# Designing a minibinder for a bacterial ankyrin repeat protein

The target is an ankyrin repeat domain-containing protein from Flavobacteriales.

Target sequence: MTQKGLNYDTKILVAWGESISGNKKITEWLMKNGYSELGLFHFALRNEARSRQWLLDNKASHLLALINGIEGNKDALKWLKDHQFELLFKMALVGDGHEDVYEDLNKTGFKLFAMLAKKMNQVKQEIEEQNNDIHRISRD

Starting binder: DEDDEDDDEVEEEVIDLASEFLERLLEKYGGSDNDAAVEALLERFMSIMSREGSPRARVRMFRELLESL

A model of the two together, with the target as the first chain:
Amino acid sequence: MTQKGLNYDTKILVAWGESISGNKKITEWLMKNGYSELGLFHFALRNEARSRQWLLDNKASHLLALINGIEGNKDALKWLKDHQFELLFKMALVGDGHEDVYEDLNKTGFKLFAMLAKKMNQVKQEIEEQNNDIHRISRD
Amino acid sequence: DEDDEDDDEVEEEVIDLASEFLERLLEKYGGSDNDAAVEALLERFMSIMSREGSPRARVRMFRELLESL
């Protein structure tokens, strides 16, 4: 399985993970240092429409397809497979909560990418929890 | 007593230290190709981030990692 669409140095991929998790300083660094698609991914994952449009317009459609695949869009998942983005396809499944695919990536030597996709799933879950929170009273 | 410490606060410190480490690493090496020393630091970082166990031990490990920069 190839890393098509994610051919970055390890330090950039690790930085991208911090950006995904919400690190604003690392997100800004990515934007300023030639990795705008990774920095804007932070905002696009969080439903920011301008950032999603930027990804489409700037040769980062594979990252937008990853986001749409995480959101359960079957056409995006098909698009990733049809264009030989097998790693991104699996990451979309992990981001959509498929634990068997997470374990497969860990077992097959893609631990960093499994971690990245799990962070995307955590962001998705946080957004869903915020939308569904009935405001539990907590005095503890 | 010390065991009654809020684990969420310790986990938040782990995240803050991880952010500081990566910021400093990118400042120092972000304009160059990775070499063996950078790869070793990144492997230590990822090991600490993925380690199950005591949050206090992870805080200590990150503080040591920061000192190695």

All structures and binding effects here are predicted rather than measured, and they could be mistaken.

1. Does the L26I variant retain less affinity than the starting binder? Prediction: Yes, it retains less. The mutation moves a branch closer to the backbone in the binder's first helix while keeping the side chain hydrophobic. Neither version has a reliable placement on the target, so contacts cannot explain the drop. The starting binder remains the working design.

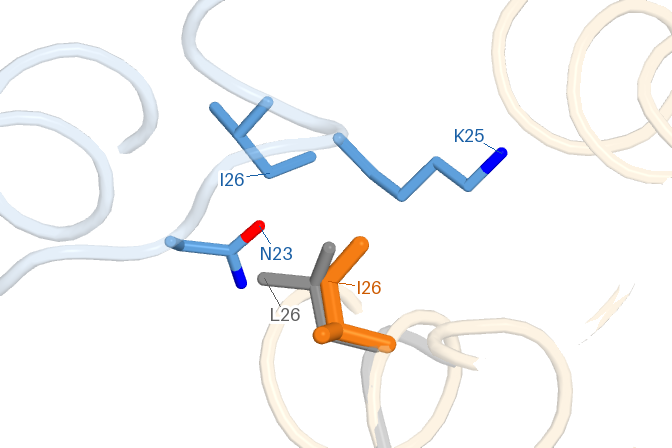
L26I near target Asn23, Lys25 and Ile26, with the old binder overlaid on the new pose, the old side chain gray, the new one orange and target residues blue. These views use one predicted model apiece and draw its polar contacts as dashes; the text counts only contacts that most of the models share.

2. Is the S19L variant likely to gain or lose affinity? Prediction: Likely to lose it. A small polar side chain in the first helix becomes a larger, oily one. The binding mode is still uncertain, leaving no structural explanation, and Ser19 stays.

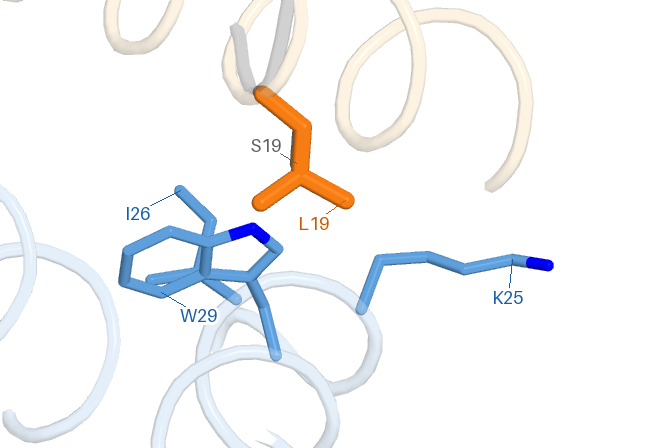
S19L near target Lys25, Ile26 and Trp29, with the old binder overlaid on the new pose.

3. Does S32T help or harm binding? Prediction: It harms. Threonine keeps the hydroxyl and adds a methyl group in the loop after the binder's first helix. There are no trustworthy contacts to compare, and the mutation is dropped.

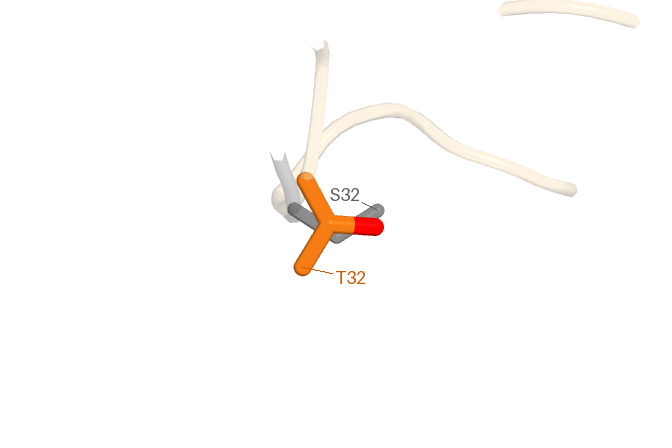
S32T, with the old binder overlaid on the new pose and no target residue close enough to draw.

4. What happens to affinity when S19I, N34H and L42Q are introduced together? Prediction: Affinity falls. The first helix gains a hydrophobic side chain, the loop gains a histidine, and the second helix trades a leucine for a polar amide. With the placement unresolved, no single mutation can be blamed, and none is kept.

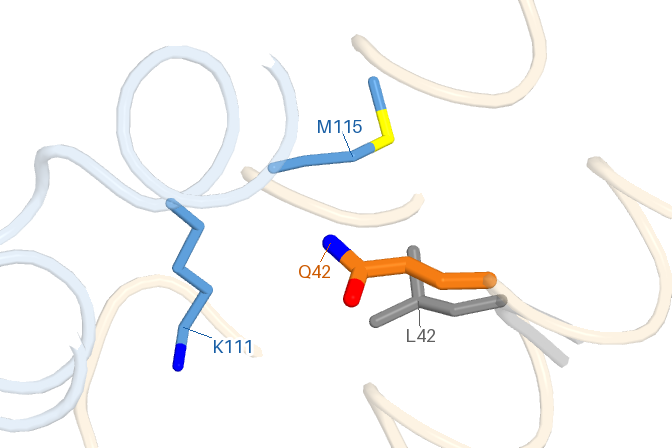
L42Q near target Lys111 and Met115, with the old binder overlaid on the new pose.

5. Is the S32N variant an improvement over the working design? Prediction: No, it's a step backward. Asparagine often suits loops, but the binder still finds no clear way to sit on the target, and the reason for the decline is unknown. Ser32 stays.

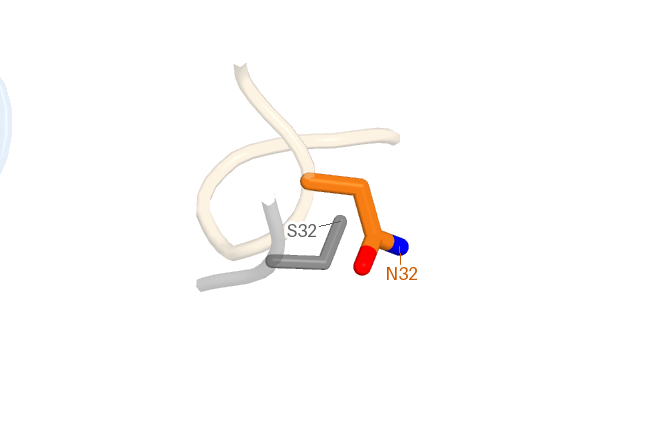
S32N, with the old binder overlaid on the new pose and no target residue close enough to draw.

6. Does the variant with L26I, S47A and M49R retain less affinity than the working design? Prediction: No, it holds far more. A well-defined complex appears. The binder's Ile26 nestles against target Lys11, Ile12 and Trp29, a good setting for a hydrophobic side chain, since even lysine has a long carbon stem. In the second helix, Arg49 lies against target Glu18 and forms a salt bridge that methionine could not make. Ala47 has no lasting target contact, though alanine generally favors helices. L26I fared worse alone, and the other two are not tested separately, so the credit belongs to the combination. This becomes the working design.

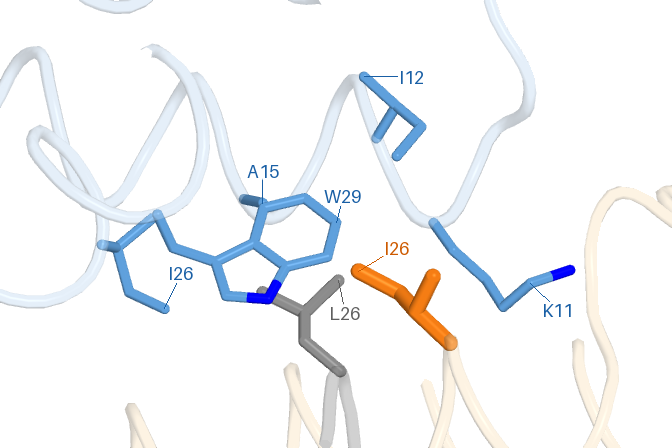
L26I with target Lys11, Ile12, Ala15, Ile26 and Trp29.

7. Is the P55N variant likely to gain or lose affinity? Prediction: Likely to gain it. This position in the binder's third helix makes no persistent contact with the target as either proline or asparagine, so the interface does not explain the gain. Freeing the backbone from proline's ring may help indirectly. Asn55 joins the working design.

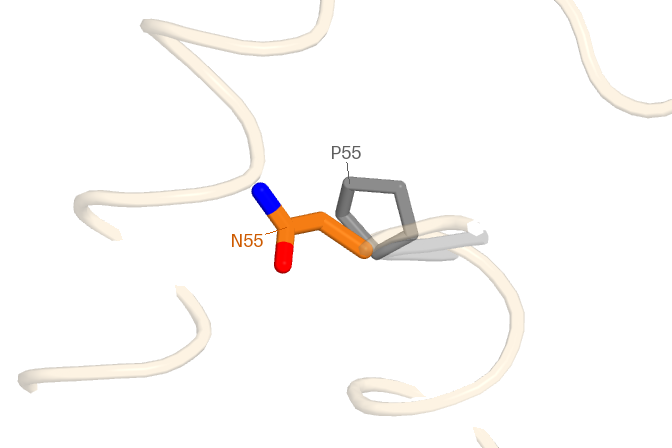
P55N, with no target residue close enough to draw.

8. Does L22F help or harm binding? Prediction: It harms, badly. Leu22, in the binder's first helix, rests against target Ala15, Glu18 and Ile26. Phenylalanine keeps these neighbors and reaches target Val14 too, but the binder's Tyr29 loses contact with target Lys11. The rigid ring may be too bulky here, shifting the helix despite its extra reach. Leu22 stays.

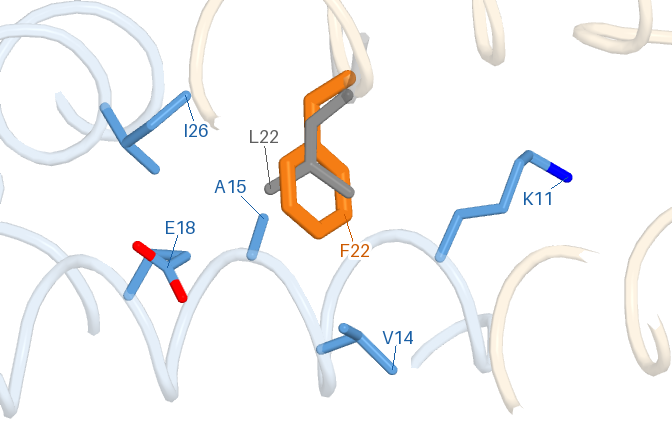
L22F with target Lys11, Val14, Ala15, Glu18 and Ile26.

9. What happens to affinity when L42Y is introduced? Prediction: Affinity falls sharply. From the binder's second helix, Leu42 fits against target Thr10, Lys11 and Val14. With tyrosine, the complex is no longer reliably defined. Either the ring's bulk or its polar hydroxyl could be responsible, and the mutation is rejected.

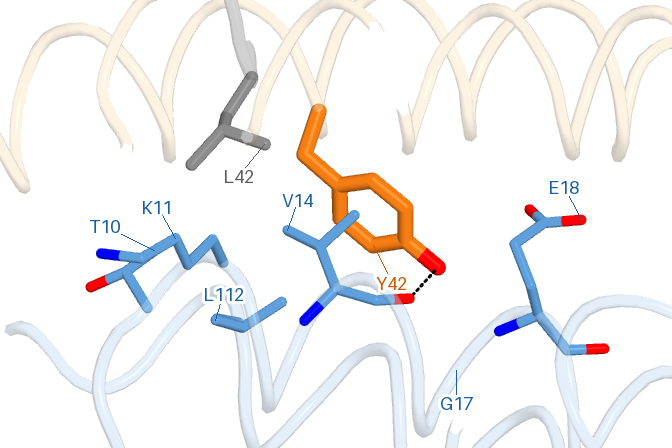
L42Y with target residues including Thr10, Lys11, Val14 and Leu112.

10. Is the L42F variant an improvement over the working design? Prediction: No, it's a big step backward. Phenylalanine lacks tyrosine's hydroxyl, yet the binder's placement again becomes uncertain. That points to ring size or shape: the patch around target Thr10, Lys11 and Val14 seems to suit the smaller leucine, which stays.

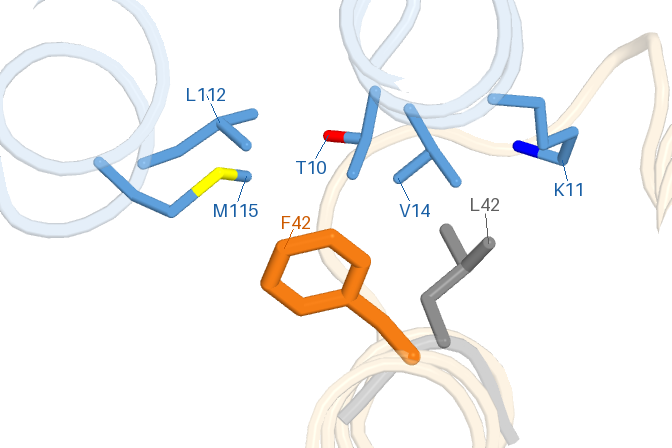
L42F with target Thr10, Lys11, Val14, Leu112 and Met115.

11. Does the F45Y variant retain less affinity than the working design? Prediction: Yes, far less. Phe45, about a turn further along the binder's second helix, covers target Val14 and Glu18. Adding just a hydroxyl leaves the binder without a dependable binding mode. There may be no room for that oxygen, or no partner to replace the water it sheds on burial. Phe45 stays.

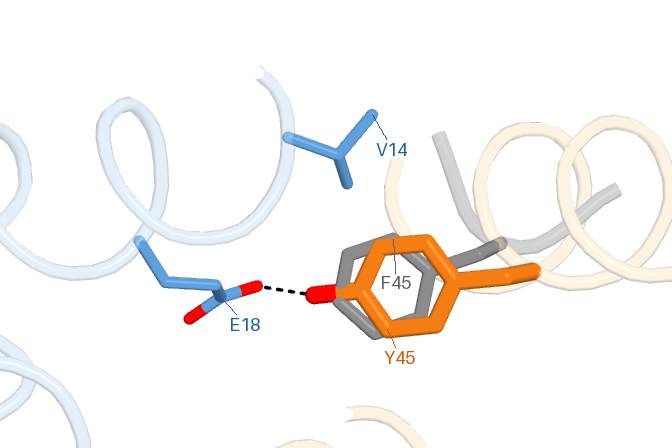
F45Y with target Val14 and Glu18.

12. Is the variant with D16E, L22F and L25Q likely to gain or lose affinity? Prediction: Likely to lose a great deal. All three sit in the binder's first helix. In the working design, Asp16 forms a salt bridge with target Lys25, Leu22 meets target Ala15, Glu18 and Ile26, and Leu25 leans on target Lys11. The variant cannot be placed with confidence. L22F was already damaging alone, so this says little about the longer acid at 16 or the polar amide at 25. None is kept.

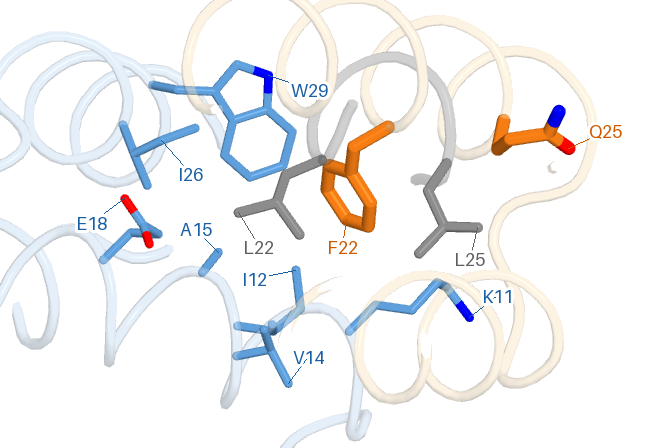
L22F and L25Q overlaid on the earlier design's pose, with target residues including Lys11, Val14, Ala15, Glu18 and Ile26.

13. Does I15K help or harm binding? Prediction: It helps. Ile15, in the binder's first helix, only grazes Asn23 in a target loop. Lys15 lies against that residue and makes a backbone hydrogen bond with it, so a long, flexible side chain with a polar tip plausibly suits this spot. Other contacts shift as well. The binder's Leu22 gains target Val14 and loses target Ile26, while the binder's Ser19 gives up a hydrogen bond to target Asn23 and contact with target Lys25. Lys15 joins the working design.

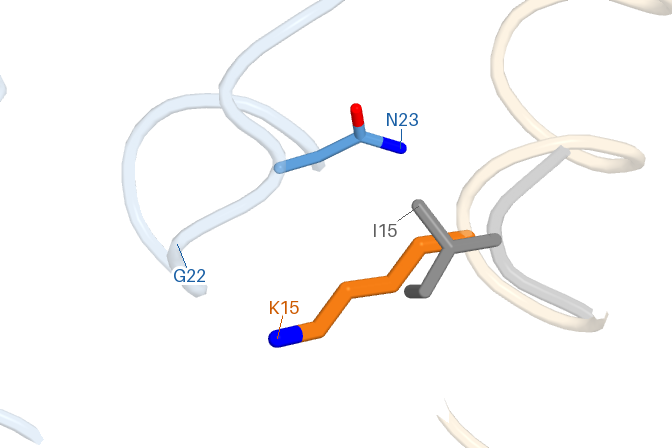
I15K with target Gly22 and Asn23.

14. What happens to affinity when S32L, V38W and F45I are introduced together? Prediction: Affinity falls steeply. In the working design, the binder's loop residue Ser32 brushes target Asp9. In its second helix, Val38 sits against target Lys11, and Phe45 against target Val14 and Glu18. The variant has no clear placement. Tryptophan may crowd the first of these helical sites, or isoleucine may underfill the second, but the effects cannot be separated. All three are dropped.

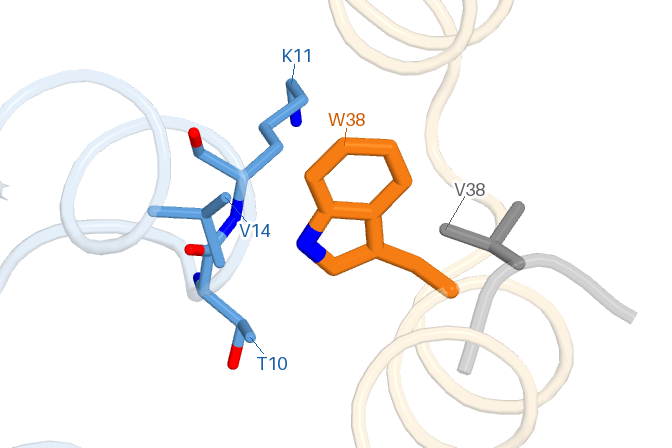
V38W with target Thr10, Lys11 and Val14.

15. Is the A18R variant an improvement over the working design? Prediction: No, it's a major step backward. Ala18, in the binder's first helix, makes only glancing contact with target Glu18 and Asn23. Arginine reaches that glutamate and forms a salt bridge, and the binder's Asp33 gains contact with target Asp9. However, the binder's Lys15 and Asp16 no longer lie snugly against target Asn23 and Lys25, respectively. The bulky arginine may push this stretch of helix away, for the sake of a glutamate that the binder's Arg49 already pairs with. Ala18 stays.

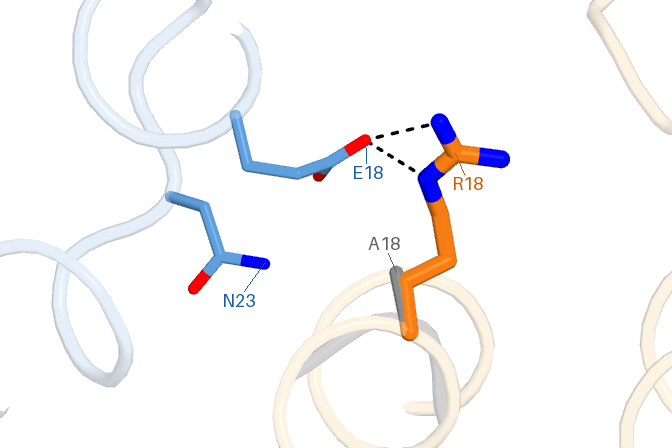
A18R with target Glu18 and Asn23.

16. Does the S32R variant retain less affinity than the working design? Prediction: No, it retains about the same. Where the binder's serine only skims target Asp9, arginine makes backbone hydrogen bonds with target Asp9 and Lys11. Meanwhile, the binder's Asp33 comes close to target Asp9, and repulsion between the two acids may cancel the benefit. The working design keeps Ser32.

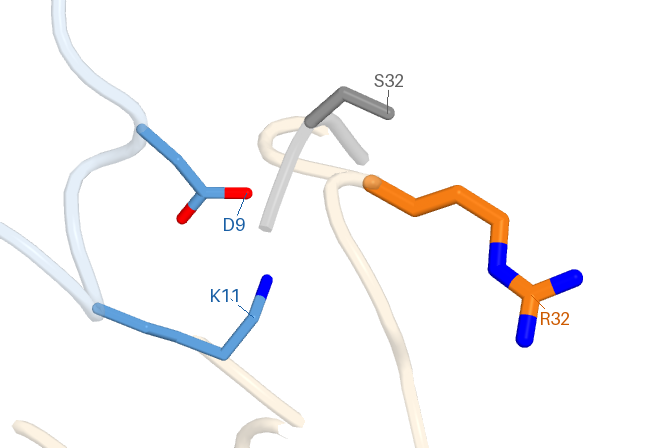
S32R near target Asp9 and Lys11, with the old binder overlaid on the new pose.

17. Is the variant with S19W, L22Y and I26W likely to gain or lose affinity? Prediction: Likely to lose it, by a wide margin. The binder's first helix now carries three new aromatic side chains. Trp19 keeps serine's contact with target Ile26 and adds target Lys25 and Trp29. Tyr22 hydrogen bonds to the target backbone at Lys11 and Ala15, and trades target Glu18 for target Ile26. Trp26 adds target Ile12 to its neighbors, Lys11 and Trp29. The binder's Lys15 also reaches target Gly22, but its Asp16 and Glu23 lose close contact with target Lys25 and Trp29, respectively. The combined bulk may keep the helix from seating well, echoing L22F, though no one mutation is singled out. None is kept.

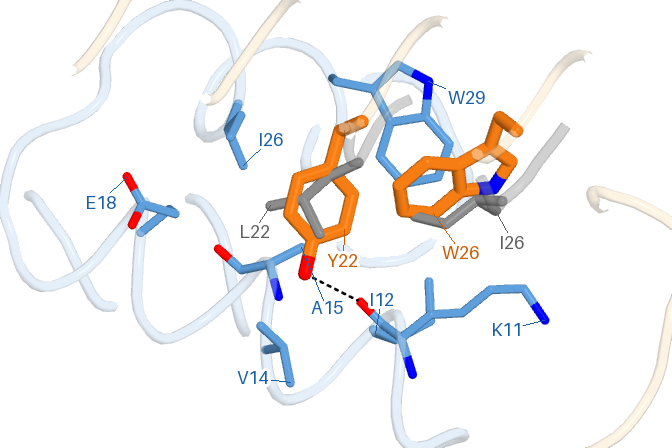
L22Y and I26W with target residues including Lys11, Ile12, Val14, Ala15, Ile26 and Trp29.

18. Does G31N help or harm binding? Prediction: Neither, really. Gly31, in the binder's loop, is only faintly in touch with target Asp9 and Lys11, and asparagine makes no sustained target contact. There was probably little to lose here. The working design keeps Gly31.

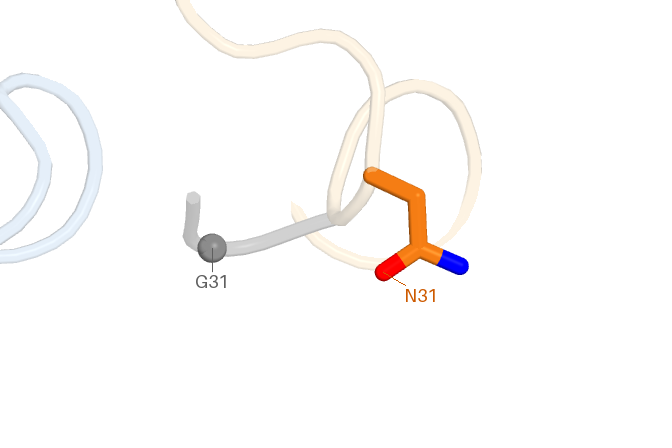
G31N, with the old binder overlaid on the new pose and no target residue close enough to draw.

The best design overall is variant 13, which carries I15K, L26I, S47A, M49R and P55N. It is predicted to bind far better than the starting binder, with a well-defined interface.

Final sequence: DEDDEDDDEVEEEVKDLASEFLERLIEKYGGSDNDAAVEALLERFMAIRSREGSNRARVRMFRELLESL

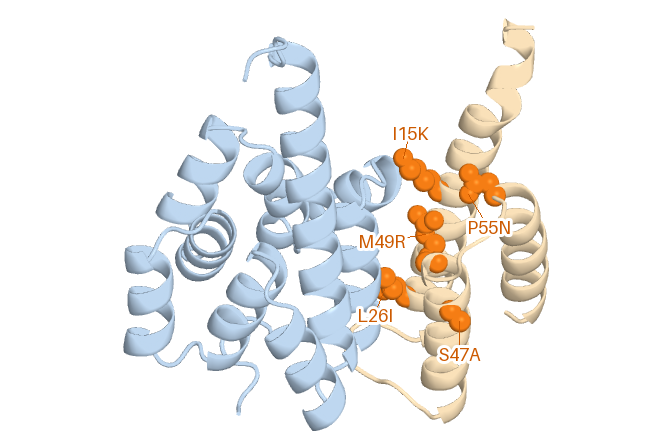
The final complex, with the target pale blue, the binder pale orange and the side chains that differ from the start shown as orange spheres.

So what does this target want? The predictions favor two helices presenting a closely fitted hydrophobic face. On the binder's first helix, Leu22 meets target Val14, Ala15 and Glu18, Leu25 meets target Lys11, and Ile26 meets target Lys11 and Trp29. On the second, Val38, Leu42, Phe45 and Met46 together cover target Thr10, Lys11, Val14, Glu18 and Met115. Medium-sized aliphatic side chains are favored at binder positions 22 and 42, and a ring without a hydroxyl at 45.

Around that core, the modelled interface uses polar and charged partners. The binder's Arg49 pairs with target Glu18, its Asp16 with target Lys25, and its Lys15 with target Asn23. The binder's Ser19 and Glu23 rest on target Ile26 and Trp29, and its Asp33 makes a backbone hydrogen bond with target Asp9. Away from the interface, asparagine is favored over proline at binder position 55.

The predictions argue against aromatic rings at binder positions 22 and 42, tyrosine at 45 and arginine in place of the small Ala18. Changes at loop positions 31 and 32 bring no predicted gain. Here, an added contact or salt bridge can come with weaker predicted binding, so check what the rest of the interface gives up to make room for it.